Designing an antibody Fv against fluorescence recovery protein

The target was fluorescence recovery protein from Alphaproteobacteria: MSSNEIRWSPSEKKVARRAFDAALEVALGKIMAEFKSKVSAMTTPAVMWEIEDYLRQQRRKIDQMFDYRYSQLIVVFAVLIREGYLDESQLSGLSEDKREEISRFLSWHARG

The starting Fv, numbered sequentially along its heavy (HC) and light (LC) chains, was: VH: QVQLVQSGAEVKKPGASVKVSCKASGYFFNNSFMNWVRQAPGQGLEWMGEILWLDGRPYYDEKFQGRVTMTRDTSISTAYMELSRLRSDDTAVYYCARASVTYDFSFDYWGQGTTVTVSS VL: DIQMTQSPSFLSASVGDRVTITCRASQSISDYLAWYQQKPEKAPKRLIYKASTLDSGVPSRFSGSGSGTEFTLTISSLQPEDFATYYCQQYYKAPITFGQGTKLEIK

Predicted structure:
Amino acid sequence: MSSNEIRWSPSEKKVARRAFDAALEVALGKIMAEFKSKVSAMTTPAVMWEIEDYLRQQRRKIDQMFDYRYSQLIVVFAVLIREGYLDESQLSGLSEDKREEISRFLSWHARG
Amino acid sequence: QVQLVQSGAEVKKPGASVKVSCKASGYFFNNSFMNWVRQAPGQGLEWMGEILWLDGRPYYDEKFQGRVTMTRDTSISTAYMELSRLRSDDTAVYYCARASVTYDFSFDYWGQGTTVTVSS
Amino acid sequence: DIQMTQSPSFLSASVGDRVTITCRASQSISDYLAWYQQKPEKAPKRLIYKASTLDSGVPSRFSGSGSGTEFTLTISSLQPEDFATYYCQQYYKAPITFGQGTKLEIK
């Protein structure tokens, strides 16, 4: 069986969709708040172009990070937790093996 | 089918830098690590570090921290490893290798290797 | 860092022999262990991952076993094309580390 064949039960698919959508809402909310803050602090026209660069970078980050393909979701959820867009408890409905792999990814570079 | 094709052999002097490229053809998923491993003549395999394709965040072995930079360009499906302040004991074959899946970090595809020779 | 020690470092055997290579980890790595075959002048090729899962296209004479700290690669009936150096690799946590290798020569 290839390592690319990750099986997701119907109940797990619901958990995954809910967690993904919630994390996206958090991420977009944080970007919108930062955008509003930057606009409020703007004192020169050059700041407009800095804000444009910020938004382009954030859009690229969102487009790359939020990849809803089941083969990708373990790494996606791990990265979303690391970025602070998702709490590990939101994934409690996933199987133990999936939760363990996300946790192992989160500790991947820790010495222990 | 994934193929990893690396840049050609390099001859460098001590103190120089080298940048090796590794182009992926076929499907290359965001949940992959690109790893760099070197092998000195007659020696075993030595892991140098990895870069997550999803966010471009690298992680380096302590031995190379401060001398190595790993990057990737998703638009041309290419990873790079640059090693600076080269010494004669950096003479080796440098391989790129893909980690297979999200929770299986072993290497399913390897580049053909790039020979880097550092000599005075 | 997790140290990986292979034994033997060198092995000579005849076609048809059963060959066993052992890999020991300095701490438990669960089953996050892979085996690679490397022929002269070639890149390594993965044979086995997750301690015992045979990679696609690898002949069934190759098998792996073990968990925790002790792992074994077995070739049940050695063939001439199996002349190579074999490496184990832990991928339980970074930094990824390899055994020093086992060079297998066919008599």

All structures and binding outcomes here were predicted, and none was measured.

The first mutant, HC N31A, was a far better predicted binder and became the template. In CDR-H1, the asparagine side chain had hydrogen-bonded to the backbone of target S71. Alanine gave that up but kept a backbone hydrogen bond to target Q72 and the packing against Q72 and V75. A methyl group probably suited this partly nonpolar spot better than an amide, which is costly to remove from water.

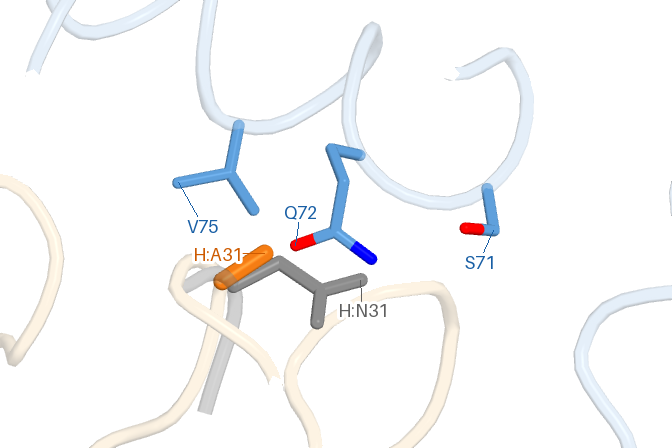
HC N31A, with the old side chain in gray, the new one in orange, and target S71, Q72 and V75 in blue. These views use one predicted model apiece and draw its polar contacts as dashes; some don't hold up in repeat predictions, and the text doesn't count them.

LC Y92D made no real difference to predicted binding and was not kept. This CDR-L3 position only grazed target R104 and W108 with either side chain, so the new negative charge apparently gained little from the nearby arginine.

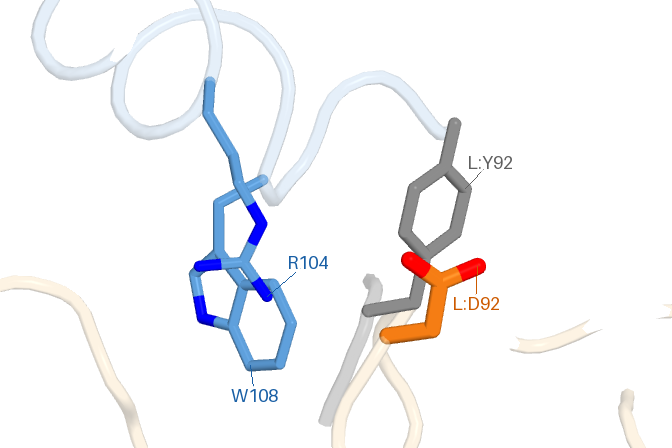
LC Y92D beside target R104 and W108.

HC A31N/T102S/Y103D was a much poorer predicted binder. Besides undoing the helpful alanine, it removed the CDR-H3 tyrosine that lay against target I6 and E101. The aspartate found no stable partner, while HC position 102 stayed peripheral. The pose shifted, bringing HC D104 near the like-charged target E101. Repulsion may have contributed, but the mutations' effects could not be separated.

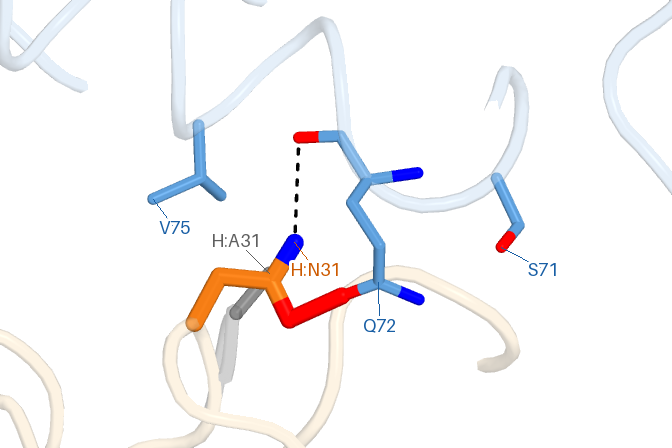
HC A31N with target S71, Q72 and V75.

HC D55W also gave a far poorer predicted binder. The CDR-H2 aspartate sat close to target E83, so removing its charge might have seemed helpful. With tryptophan, however, the Fv could not be placed reliably on the target. The ring may have been too bulky, though there were no dependable contacts to confirm that.

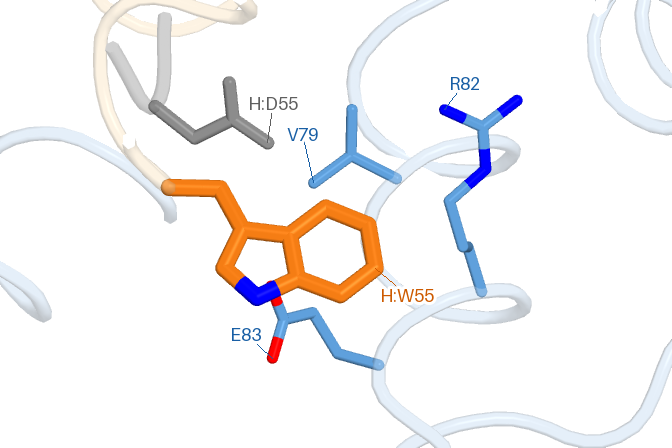
HC D55W with target V79, R82 and E83.

With HC L54Y, the Fv became a much poorer predicted binder. This CDR-H2 leucine had nestled against target M65, V75, V76 and V79, a hydrophobic helical patch. Tyrosine kept only M65 and V79 of these, and HC N30 and A31 lost their backbone hydrogen bonds to target Q72. The larger, more polar ring seemed to fit badly enough to disturb the neighboring loop.

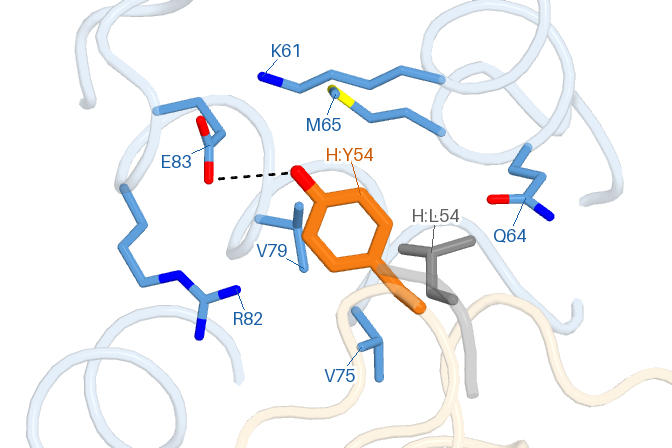
HC L54Y among target residues including M65, V75 and V79.

Combining HC R57F/Y103G with LC Y32W produced a far poorer predicted binder. Phenylalanine only brushed target R82, where arginine had packed, and glycine gave up the packing on target I6 and E101. In CDR-L1, tryptophan still lay against target R104 but lacked tyrosine's hydrogen bond to E101. HC F33 also lost its packing on target W108, and LC A94 its backbone hydrogen bond there, suggesting a wider loosening that could not be pinned on one mutation.

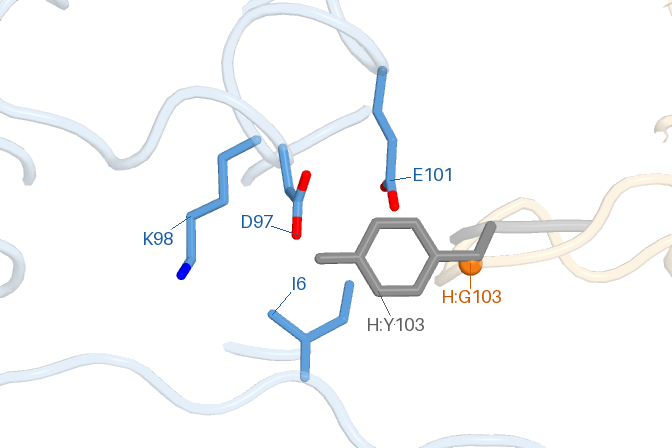
HC Y103G with target I6, D97, K98 and E101.

HC L52A was a much poorer predicted binder too. The CDR-H2 leucine had bridged target V75 and F105, and the alanine mutant yielded no trustworthy pose. A methyl group was presumably too short to fill that hydrophobic space.

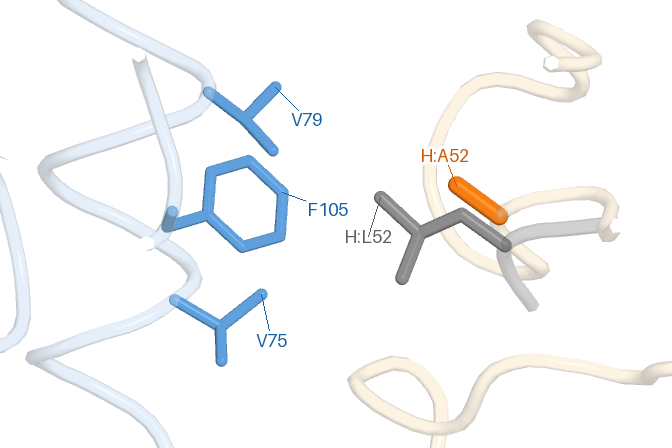
HC L52A with target V75, V79 and F105.

HC T102H together with LC Y32W/Y91V made a better predicted binder, which became the template. Threonine had only skimmed the target from CDR-H3, whereas histidine packed against target I6 and S71. LC W32 still rested on target R104, without the old hydrogen bond to E101, and LC V91 preserved a backbone hydrogen bond to R104. The histidine's longer reach was a plausible source of the gain, but no mutant isolated it.

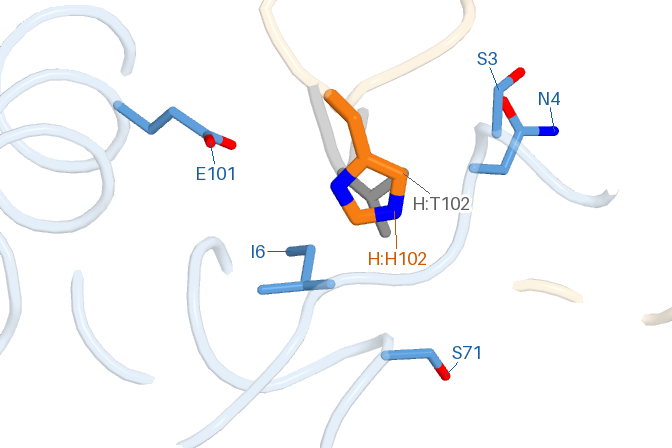
HC T102H among target residues including I6 and S71.

LC I96W turned this template into a far poorer predicted binder. The CDR-L3 isoleucine had packed against target W108, but tryptophan made no lasting contact. HC E50 lost its hydrogen bond to that same residue, HC F105 lost its packing there, and HC L54 came off target V75. The extra bulk probably disrupted the snug site around target W108.

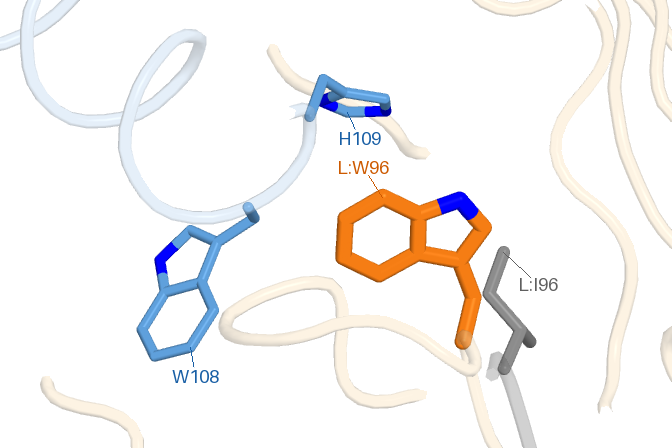
LC I96W beside target W108 and H109.

LC V91T was neither a better nor a poorer predicted binder, so valine stayed. The hydrogen bond to target R104 survived, as expected for a backbone contact and a similarly shaped replacement. A new hydrogen bond between HC R72 and target Q64 brought no evident benefit.

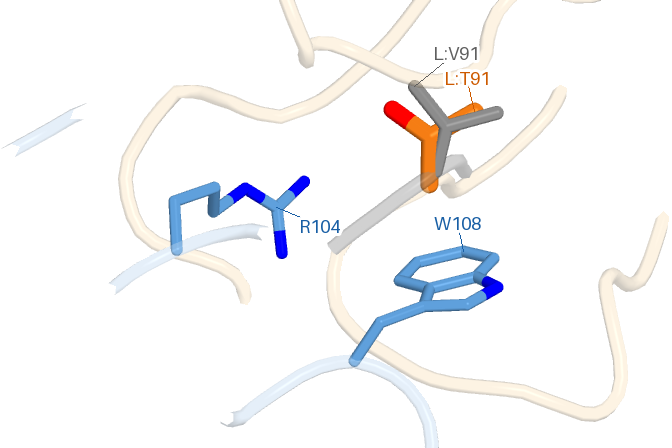
LC V91T with target R104 and W108.

HC N30T/A31N/Y103D came out as a much poorer predicted binder. Threonine lost the hydrogen bonds that HC N30 had made to target D67 and Q72. Asparagine at HC position 31 kept alanine's contacts, while aspartate lost the tyrosine's by now faint contact with target E101 and R104. HC L52 also slipped off target V75, and HC Y59 off target H109. The first mutant made the restored asparagine a suspect, but any of these mutations could have contributed.

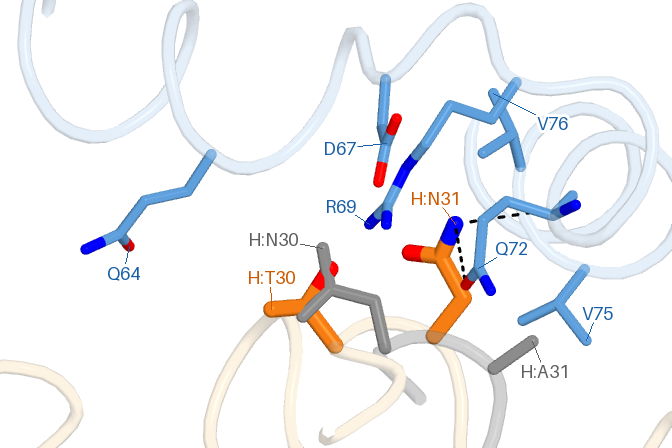
HC N30T/A31N among target residues including D67, R69, Q72 and V75.

HC R57Y/Y103V with LC K93R left predicted binding about level, and the template stood. Tyrosine removed a positive charge near target R82. Valine packed against target E101, R104 and F105 and made a backbone hydrogen bond to R104, while the new LC arginine touched the target only lightly. HC V101 lost its packing on target V75, but the contacts did not fully explain why the apparent gains came to nothing.

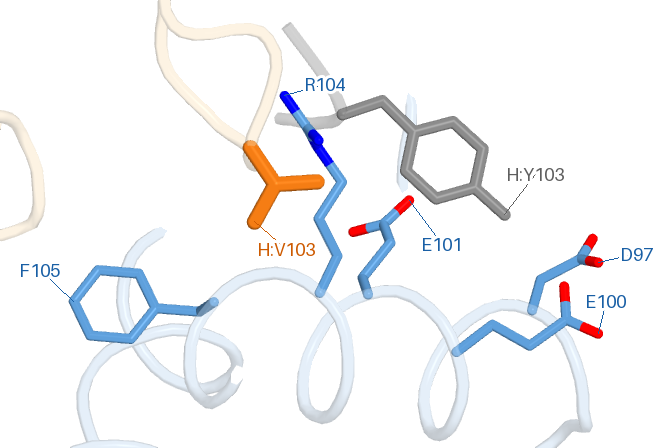
HC Y103V among target residues including E101, R104 and F105.

HC F29Y/F33L/Y103I was a comparable predicted binder and was not carried forward. Tyrosine lay against target Q72 just as phenylalanine had. Leucine traded packing on target F105, W108 and H109 for a glancing contact with W108, and isoleucine reached target S3. Either the changes offset each other, or the HC F33 ring mattered less than its contacts suggested.

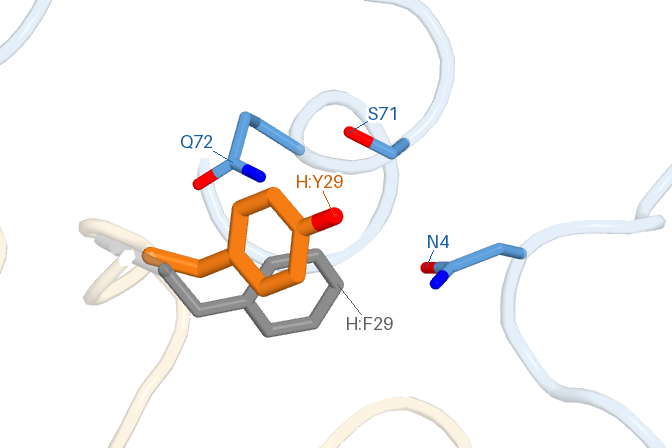
HC F29Y with target N4, S71 and Q72.

Predicted binding was essentially unchanged by LC I96V, and the template kept isoleucine. Valine still packed against target W108, and LC V91 now did too. Set beside the tryptophan mutant, this suggested room for a compact branched side chain but not a large ring.

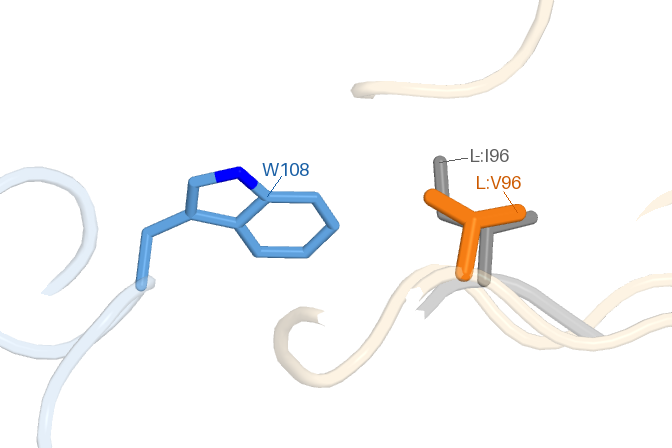
LC I96V beside target W108.

HC R57G/Y59W plus LC Y92L yielded a far poorer predicted binder. Glycine removed the like charge near target R82 but offered no contact in return. Tryptophan stayed against target H109 while losing tyrosine's hydrogen bond to R82, and the LC leucine remained marginal. Farther away, HC N30 exchanged its hydrogen bonds to target D67 and Q72 for one to the Q64 backbone, and HC L52 left target V75. A reshaped CDR-H2 may have unsettled its neighbors, though no single mutation could be blamed.

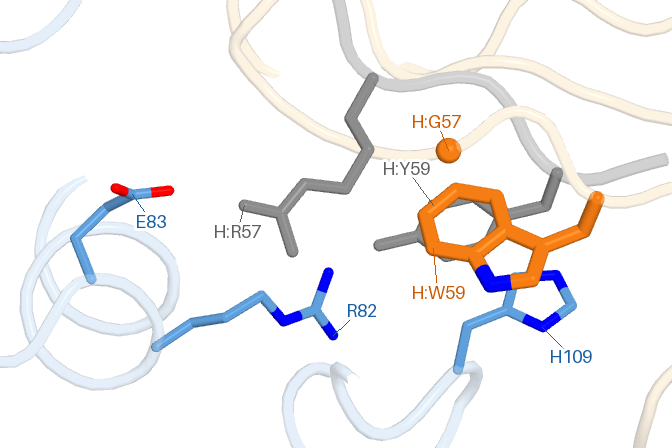
HC R57G/Y59W with target R82, E83 and H109.

The best design overall carried HC N31A/T102H and LC Y32W/Y91V. It was a far better predicted binder than the starting Fv, with a confidently modelled interface.

Its sequence was: VH: QVQLVQSGAEVKKPGASVKVSCKASGYFFNASFMNWVRQAPGQGLEWMGEILWLDGRPYYDEKFQGRVTMTRDTSISTAYMELSRLRSDDTAVYYCARASVHYDFSFDYWGQGTTVTVSS VL: DIQMTQSPSFLSASVGDRVTITCRASQSISDWLAWYQQKPEKAPKRLIYKASTLDSGVPSRFSGSGSGTEFTLTISSLQPEDFATYYCQQVYKAPITFGQGTKLEIK

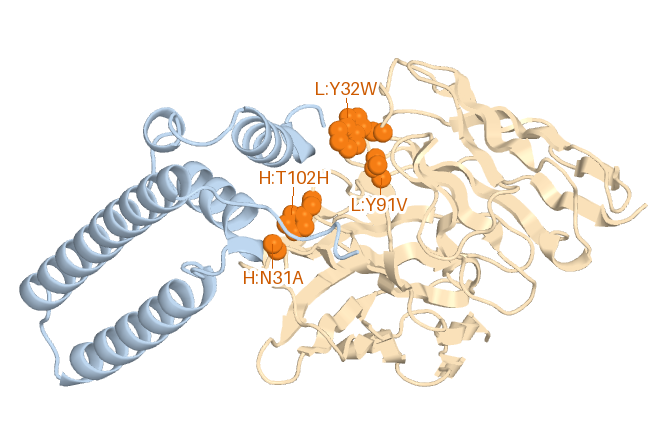
The final complex, with the target in pale blue, the Fv in pale orange and the side chains that differ from the start as orange spheres.

For this target, the predictions favored closely fitted nonpolar side chains around target V75. The clearest evidence was for alanine at HC position 31 and leucines at HC positions 52 and 54. Beside them, HC N30 hydrogen-bonded to target D67 and Q72, and HC D55 formed a salt bridge with target R82. Around target W108 and H109, the favored arrangement had isoleucine or valine at LC position 96, aromatic packing from HC Y59 and HC F105, and hydrogen bonds from HC E50 and the LC A94 backbone. HC H102 against target I6 and S71, with LC W32 and V91 at target R104, was favored as a set.

The predictions argued against large rings at HC positions 54 and 55 or LC position 96, against trimming HC L52 to alanine, and against asparagine at HC position 31. At HC position 103, tyrosine, valine and isoleucine appeared acceptable, whereas aspartate and glycine occurred only in much poorer predicted binders, always alongside other mutations.